The target is a DUF6265 domain-containing protein.

Target sequence: MLIVLFGNNAGFKNSMGMKTFVIAFILFPFSFFRINDDFNDLLFLEGTWKVENKETYETWKRGEGNTLKGNSYKIKEGKKIITEELLIKSLNNSMVYQARVLDQNNAQVIDFVWNKDVKDKYSFENLSHDFPKKVQYTKLNDSTLFVEVLGEDDKGFSFRMGRRK

Starting minibinder: MKKTRKEFLKEMAEALMDMAFEMGAPPGELAYMMSKVYDLIKKAEKMSDEEFEKELEKLAKLFGFENKEEMIKAVKEYIEKKKQ

Predicted complex (target, then binder):
Amino acid sequence: MLIVLFGNNAGFKNSMGMKTFVIAFILFPFSFFRINDDFNDLLFLEGTWKVENKETYETWKRGEGNTLKGNSYKIKEGKKIITEELLIKSLNNSMVYQARVLDQNNAQVIDFVWNKDVKDKYSFENLSHDFPKKVQYTKLNDSTLFVEVLGEDDKGFSFRMGRRK
Amino acid sequence: MKKTRKEFLKEMAEALMDMAFEMGAPPGELAYMMSKVYDLIKKAEKMSDEEFEKELEKLAKLFGFENKEEMIKAVKEYIEKKKQ
Repeated sequence: MLIVLFGNNAGFKNSMGMKTFVIAFILFPFSFFRINDDFNDLLFLEGTWKVENKETYETWKRGEGNTLKGNSYKIKEGKKIITEELLIKSLNNSMVYQARVLDQNNAQVIDFVWNKDVKDKYSFENLSHDFPKKVQYTKLNDSTLFVEVLGEDDKGFSFRMGRRK
Repeated sequence: MKKTRKEFLKEMAEALMDMAFEMGAPPGELAYMMSKVYDLIKKAEKMSDEEFEKELEKLAKLFGFENKEEMIKAVKEYIEKKKQ
């Protein structure tokens, strides 16, 4: 075995480098593909959404790397008032949802981890939190989201949002 | 049978959540406000009467009421209206 490696270094070096290169490419693309697929599945959030029958909005845009950055805001007397900062990012190989209410000096940032085992909706969860335990987005169609903010026994509130330009 | 503090707060929590959402509270702010209601629910049975009344005043201010009496009155009226 050792003599074969030494005997092949001059000519086999290019061959071994090419084989190693192919293996490395296979492993790297699979890893990046899996991470990118999770983030790409959340890109439907990008854009501005209006809460049905209210002057309350949620807007998302792609940030650096695999992040979505956004905010919630209301329109009052023609003025935009940002009420919440929003962030989705990768943490410990999972997509994590965070929200920070801007009017709360000591507001704690809570991590809600995407539970990919939930079907037909995007469920961000922290079951150790009292309320909310879950923030869930359901795509009703390309322009309409159903949002659920849930606590114990899946009780909470829900609303629809329509896409704005 | 007389309601416990926990039962009282849980009934009020549902009404407060609906009322605040209908009045236009942004979802994130509403989630924060409701987290404070549930914090109180968790600890209410162990509080003195004086501590519990002070916490109710804090909740009233959080939800935009002048005092706990105004909050409780509004909740009762909301619940009765929804039964019709």

All structures and binding changes here are computed predictions, with no measurement to confirm them.

Q: The first mutant puts Glu22Ser and Tyr32Glu into the starting binder, our first parent. Glu22 grazes target Lys54, while Tyr32 packs against and hydrogen-bonds to target Gln104. Is predicted binding stronger or weaker?

A: Neither; about equal, so the parent stays. Ser22 has no lasting contact, Glu32 keeps the packing without the hydrogen bond, and binder Glu14 now meets target Lys155. That hydrogen bond seems dispensable.

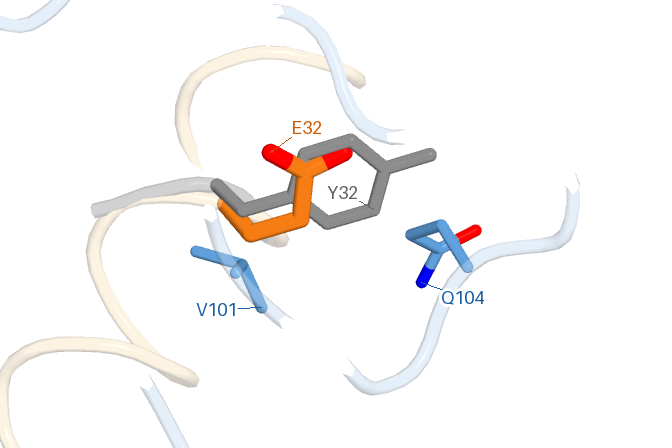
Tyr32Glu, with the old side chain gray, the new one orange, and target Val101 and Gln104 blue. Here and below, any dashes link polar atoms that lie close in one sampled model; the discussion ignores those that don't recur across predictions.

Q: In the binder's second helix, Ala31 rests on target Pro132, and Asp39 lies near the like-charged target Asp130. Do Ala31Phe and Asp39Asn strengthen, weaken or preserve predicted binding?

A: They weaken it greatly, by this estimate. No reliable bound arrangement emerges, so there are no contacts to read. A phenyl ring may not fit where a methyl group sits.

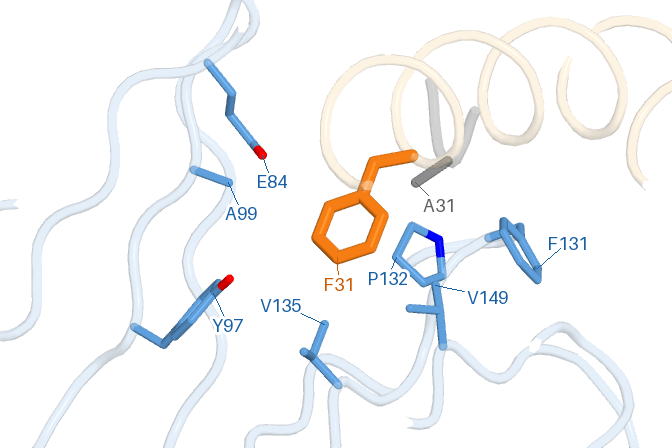
Ala31Phe among target residues including Tyr97, Phe131 and Pro132.

Q: Lys10, in the binder's first helix, just reaches target Glu152, and Leu30, in the second, lies against target Phe157. How would you characterise the modelled effect of Lys10Ile with Leu30Pro?

A: Very unfavourable: predicted binding suffers badly, and the binder cannot be placed with confidence. Proline probably disturbs the helix, although neither mutation is tested alone.

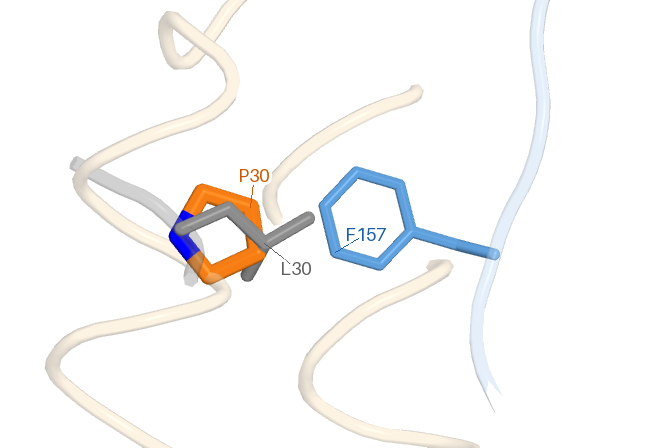
Leu30Pro beside target Phe157.

Q: Binder Gly28 skims target Glu84 and Val101, and binder Glu29 sits near another acid, target Asp103. What is the expected affinity change for Gly28Asn with Glu29Met?

A: A large decrease. The modelled complex is too uncertain to explain it, but position 28 may offer little room for a side chain.

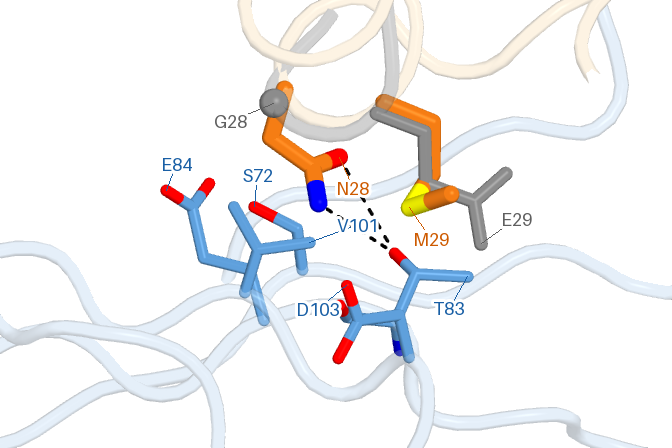
Gly28Asn and Glu29Met near target Glu84, Val101 and Asp103.

Q: Binder Phe21, in the first helix, packs against target Lys54 and Phe159, while binder Glu29 neighbours target Asp103. Is Phe21Leu with Glu29Leu bad news for predicted binding?

A: Yes, it's bad news. Leu21 contacts target Phe157 instead, and Leu29 only brushes the target. Binder Glu22 gains a backbone hydrogen bond to target Lys54, but this apparently cannot make up for the lost aromatic surface.

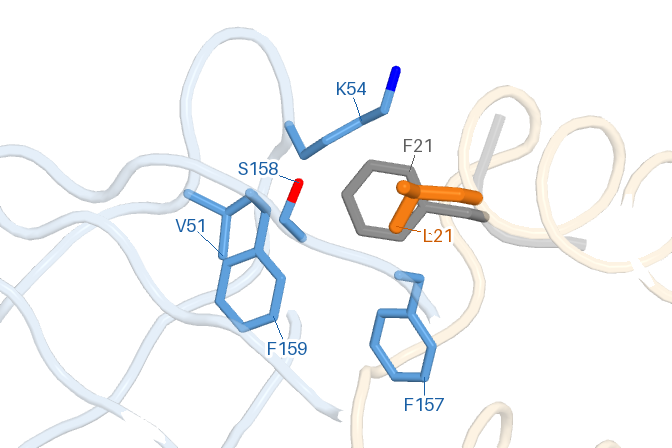
Phe21Leu with target Val51, Lys54, Phe157 and Phe159.

Q: Binder Leu30 leans on target Phe157, and binder Lys42 forms a salt bridge with target Asp130. Pick the word for predicted binding with Leu30Tyr and Lys42Asp: stronger or weaker?

A: Much weaker, and no trustworthy complex results. Tyrosine may be too bulky here, aspartate may repel target Asp130, or both.

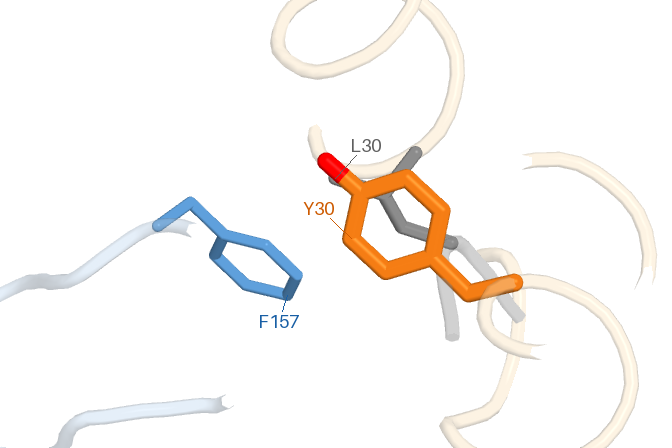
Leu30Tyr beside target Phe157.

Q: Binder Lys10 lightly touches target Glu152, and binder Phe21 rests against target Lys54 and Phe159. What is your best estimate for Lys10Arg with Phe21Trp: is binding strengthened, weakened or preserved?

A: Greatly strengthened, by this prediction, and the mutant becomes the parent. Arg10 forms a salt bridge with target Glu152. Trp21 covers target Val51, Lys54, Phe157 and Phe159 and makes a backbone hydrogen bond to that lysine, while binder Ala31 also meets target Phe157. Arginine's reach and tryptophan's broader ring plausibly both help, but their shares cannot be separated.

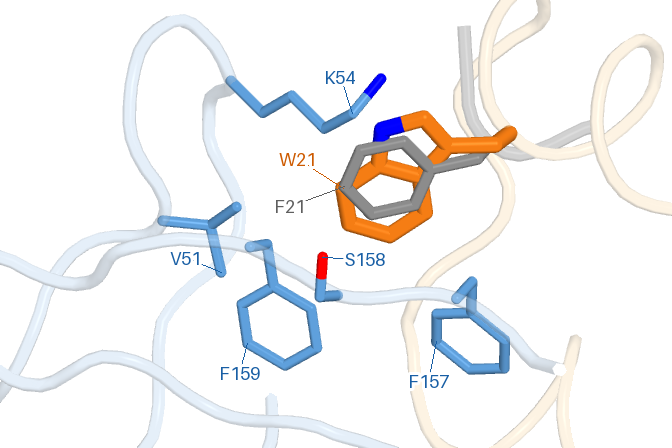
Phe21Trp with target Val51, Lys54, Phe157 and Phe159.

Q: Gly24, in the loop between the binder's first two helices, grazes target Lys54, and binder Gly28 skims target Glu84 and Val101. What is the modelled effect of Gly24Ala with Gly28Asp?

A: Very unfavourable: predicted binding falls sharply. Ala24 gains no contact. Asp28 presses against target Ser72 and Glu84 and hydrogen-bonds to target Thr83. Repulsion between the two acids probably outweighs that bond, and the loop may also miss glycine's flexibility.

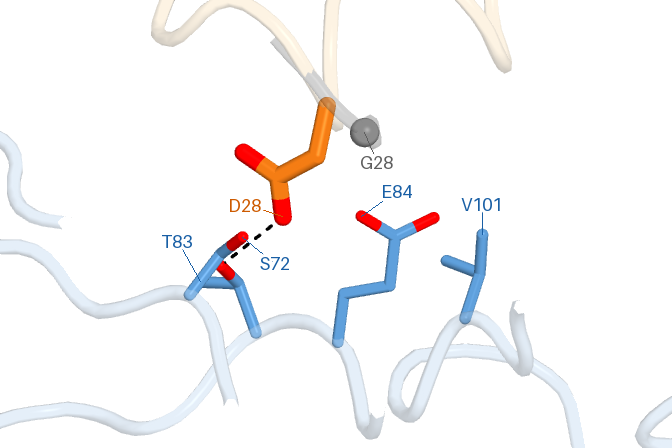
Gly28Asp with target Ser72, Thr83, Glu84 and Val101.

Q: In this parent, Tyr32 lies on target Val101 and Gln104, and Tyr38 on target Phe131. What affinity change is expected from Tyr32Leu with Tyr38Asp?

A: A large decrease, with no dependable placement of the binder. Position 32 has already tolerated losing its ring, so the likelier cause is a small, charged residue replacing the ring at 38.

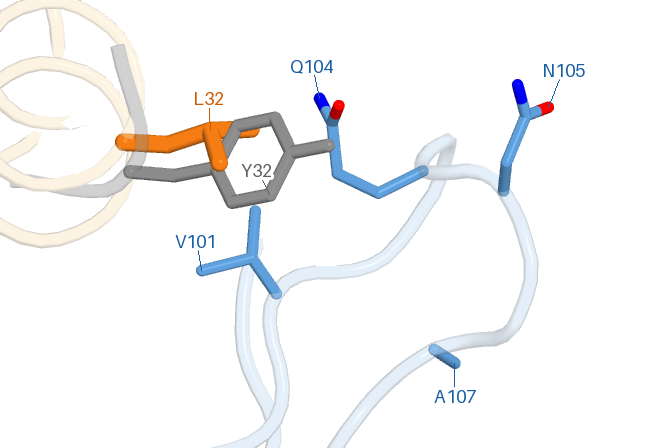
Tyr32Leu with target Val101, Gln104, Asn105 and Ala107.

Q: Binder Met34 and Tyr38, a helical turn apart, both touch target Phe131. May I ask whether Met34Phe with Tyr38Phe is bad news for modelled binding?

A: Yes, very bad news. Both new rings still meet target Phe131, but binder Glu14 loses the parent's salt bridge to target Lys155, and binder Met17 and Trp21 part from target Gly156 and Phe157, respectively. Extra bulk at 34 may shift the first helix, though the missing hydroxyl at 38 could also matter.

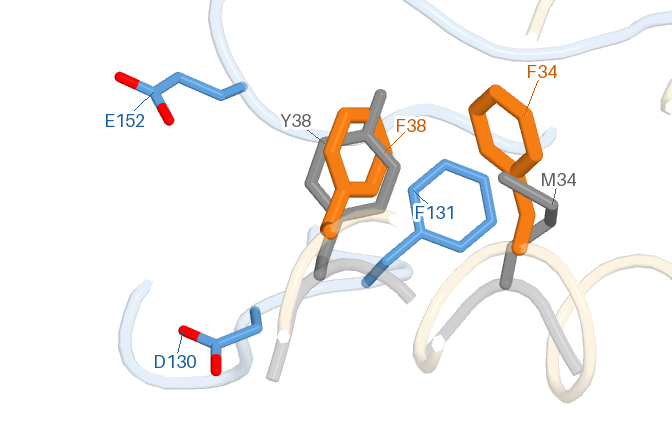
Tyr38Phe and Met34Phe with target Asp130, Phe131 and Glu152.

Q: Binder Glu29 sits near target Asp103, and binder Tyr32 covers target Val101 and Gln104. With Glu29Asp and Tyr32Arg, is predicted binding stronger or weaker?

A: Neither; about equal, and the parent is kept. Asp29 forms a salt bridge with target Lys74, Arg32 rests on target Val101, and binder Ser35 hydrogen-bonds to the backbone of target Phe131. These gains may merely offset lost packing.

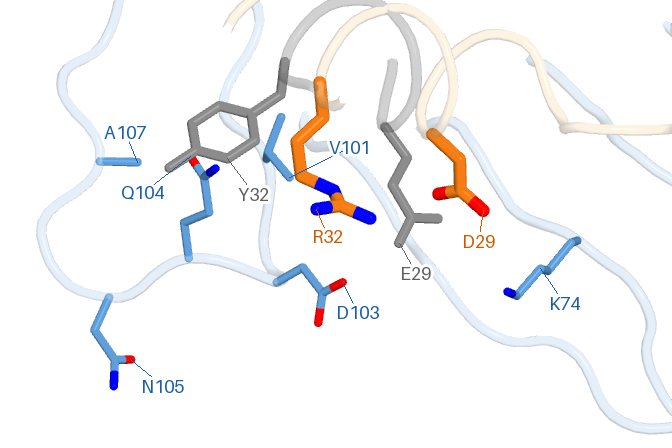
Tyr32Arg and Glu29Asp near target Lys74, Val101, Asp103 and Gln104.

Q: Binder Arg10 pairs with target Glu152, and binder Gly24 brushes target Lys54. Would you estimate that Arg10Asn with Gly24Arg strengthens, weakens or preserves binding?

A: It weakens it greatly, by this prediction. Asn10 holds no stable contact, Arg24 only grazes target Asn53 and Lys54, and the bridge from binder Glu14 to target Lys155 disappears too. Losing these charge pairs probably loosens the first helix.

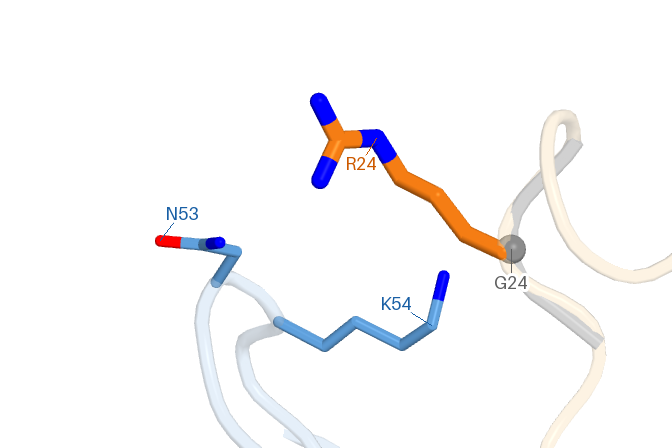
Gly24Arg beside target Asn53 and Lys54.

Q: Binder Glu14 bridges to target Lys155, while Leu62, in the binder's third helix, scarcely reaches target Gln104. How would you characterise the computed effect of Glu14Val with Leu62Glu?

A: Very unfavourable: predicted binding suffers heavily. Neither new residue keeps a steady hold on the target. The lost salt bridge is a plausible cause, but a charge at 62 could also unsettle the binder's fold.

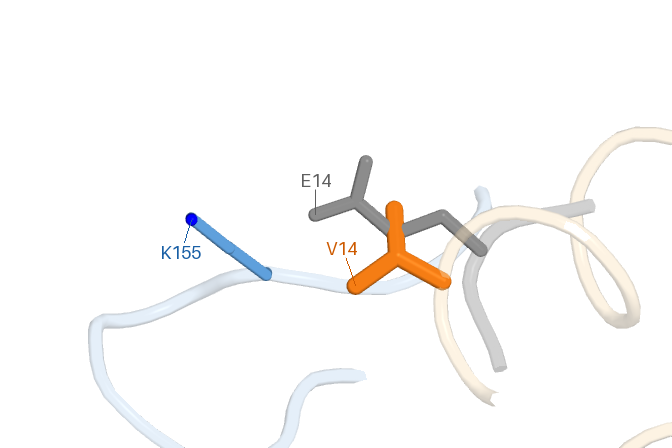
Glu14Val beside target Lys155.

Q: Binder Met34 contacts target Phe131, and binder Asp39 faces the like charge of target Asp130. What is the expected affinity change for Met34Thr with Asp39Gly?

A: None to speak of, so neither is kept. Thr34 still meets target Phe131, Gly39 hardly touches target Asp130, and binder Ser35 and Lys42 gain packing against those two residues, respectively. A smaller residue at 34 seems tolerable, though relief of repulsion could be masking a cost.

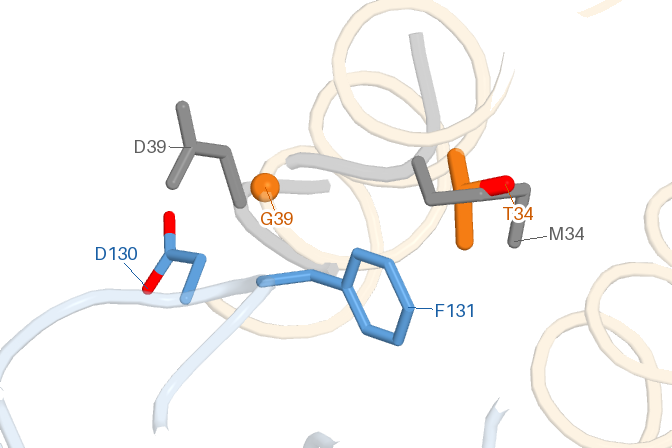
Met34Thr and Asp39Gly with target Asp130 and Phe131.

Q: Binder Ser35 just reaches target Phe131, and binder Asp39 remains close to target Asp130. Is Ser35Asn with Asp39Ser bad news for predicted binding?

A: No, it's good news, and this mutant becomes the parent. Asn35 packs against target Phe131 and hydrogen-bonds to its backbone, while Ser39 hydrogen-bonds to target Asp130. Binder Ala31 loses touch with target Phe157. Trading repulsion for short polar links likely explains the gain, which belongs to the pair.

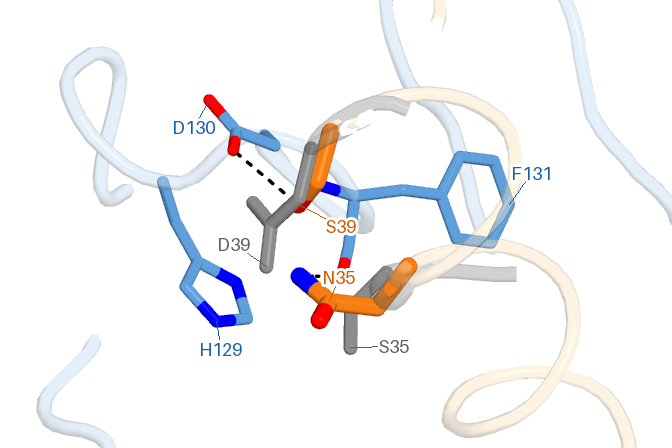
Ser35Asn and Asp39Ser with target His129, Asp130 and Phe131.

Q: Binder Glu29 now skims target Lys74 and Gln104, and binder Lys42 both packs and pairs with target Asp130. Which word fits predicted binding with Glu29Leu and Lys42Phe: stronger or weaker?

A: Neither; about equal, and the parent stands. Leu29 rests on target Gln104, Phe42 on target Asp130 and Glu152, and binder Tyr32 reaches target Ala107. New packing may compensate for the lost salt bridge.

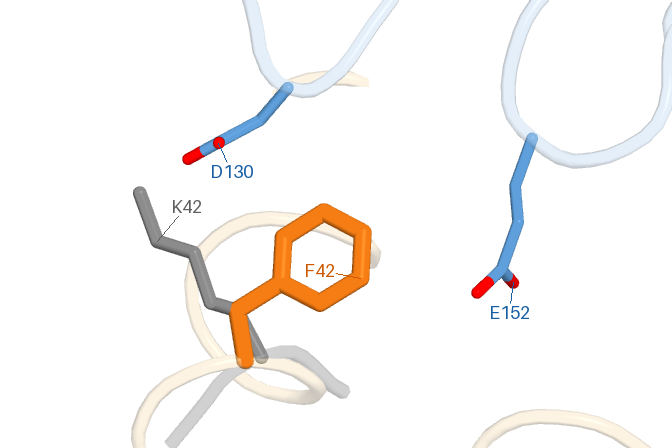
Lys42Phe with target Asp130 and Glu152.

Q: Binder Tyr32 lies against target Gln104, and binder Tyr38 against target Asp130 and Phe131. Do Tyr32Trp and Tyr38Arg strengthen, weaken or preserve modelled binding?

A: They weaken it greatly, by this estimate. Both retain their packing, Arg38 adds salt bridges to target Asp130 and Glu152, and binder Ala31 regains target Phe157. However, binder Arg10 and Glu14 lose their bridges, and binder Met17 leaves target Gly156. Arg38 may compete with Arg10 for the same acid and so dislodge the first helix.

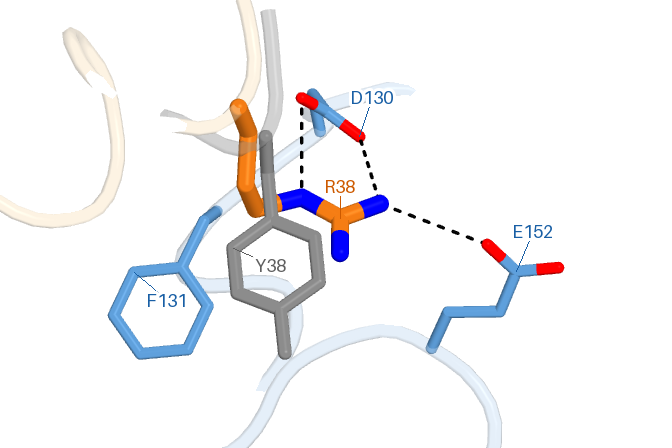
Tyr38Arg with target Asp130, Phe131 and Glu152.

The best design overall carries Lys10Arg, Phe21Trp, Ser35Asn and Asp39Ser. It is predicted to bind far better than the starting binder, with a confidently modelled interface.

Final sequence: MKKTRKEFLREMAEALMDMAWEMGAPPGELAYMMNKVYSLIKKAEKMSDEEFEKELEKLAKLFGFENKEEMIKAVKEYIEKKKQ

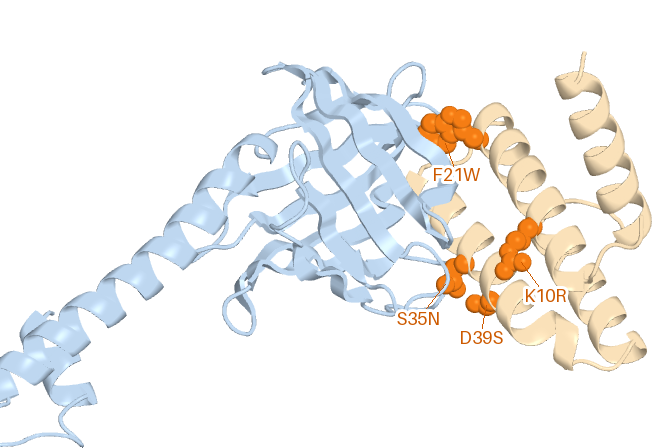
The whole final complex, with the target pale blue, the binder pale orange and the side chains that differ from the start as orange spheres.

Because the mutations come in pairs, the lessons for single positions are inferences. On the binder's first helix, the predictions favour a broad aromatic at 21, with tryptophan spanning target Val51, Lys54, Phe157 and Phe159. Binder Met17, Pro27 and Leu30 complete the nonpolar packing around target Phe157. The predictions also favour binder Arg10 and Glu14 opposite target Glu152 and Lys155.

On the second helix, they favour Met34 and Tyr38 against target Phe131, with small, neutral hydrogen-bonding residues at 35 and 39 for that residue's backbone and for target Asp130. Binder positions 29 and 32 look more forgiving, and 42 appears to accept either lysine or phenylalanine.

The predictions argue against replacing the binder's glycines at 24 and 28, adding large rings at 30, 31 or 34, or putting proline at 30. They also disfavour acids facing target Glu84 or Asp130, and new salt bridges that come at the expense of those holding the first helix.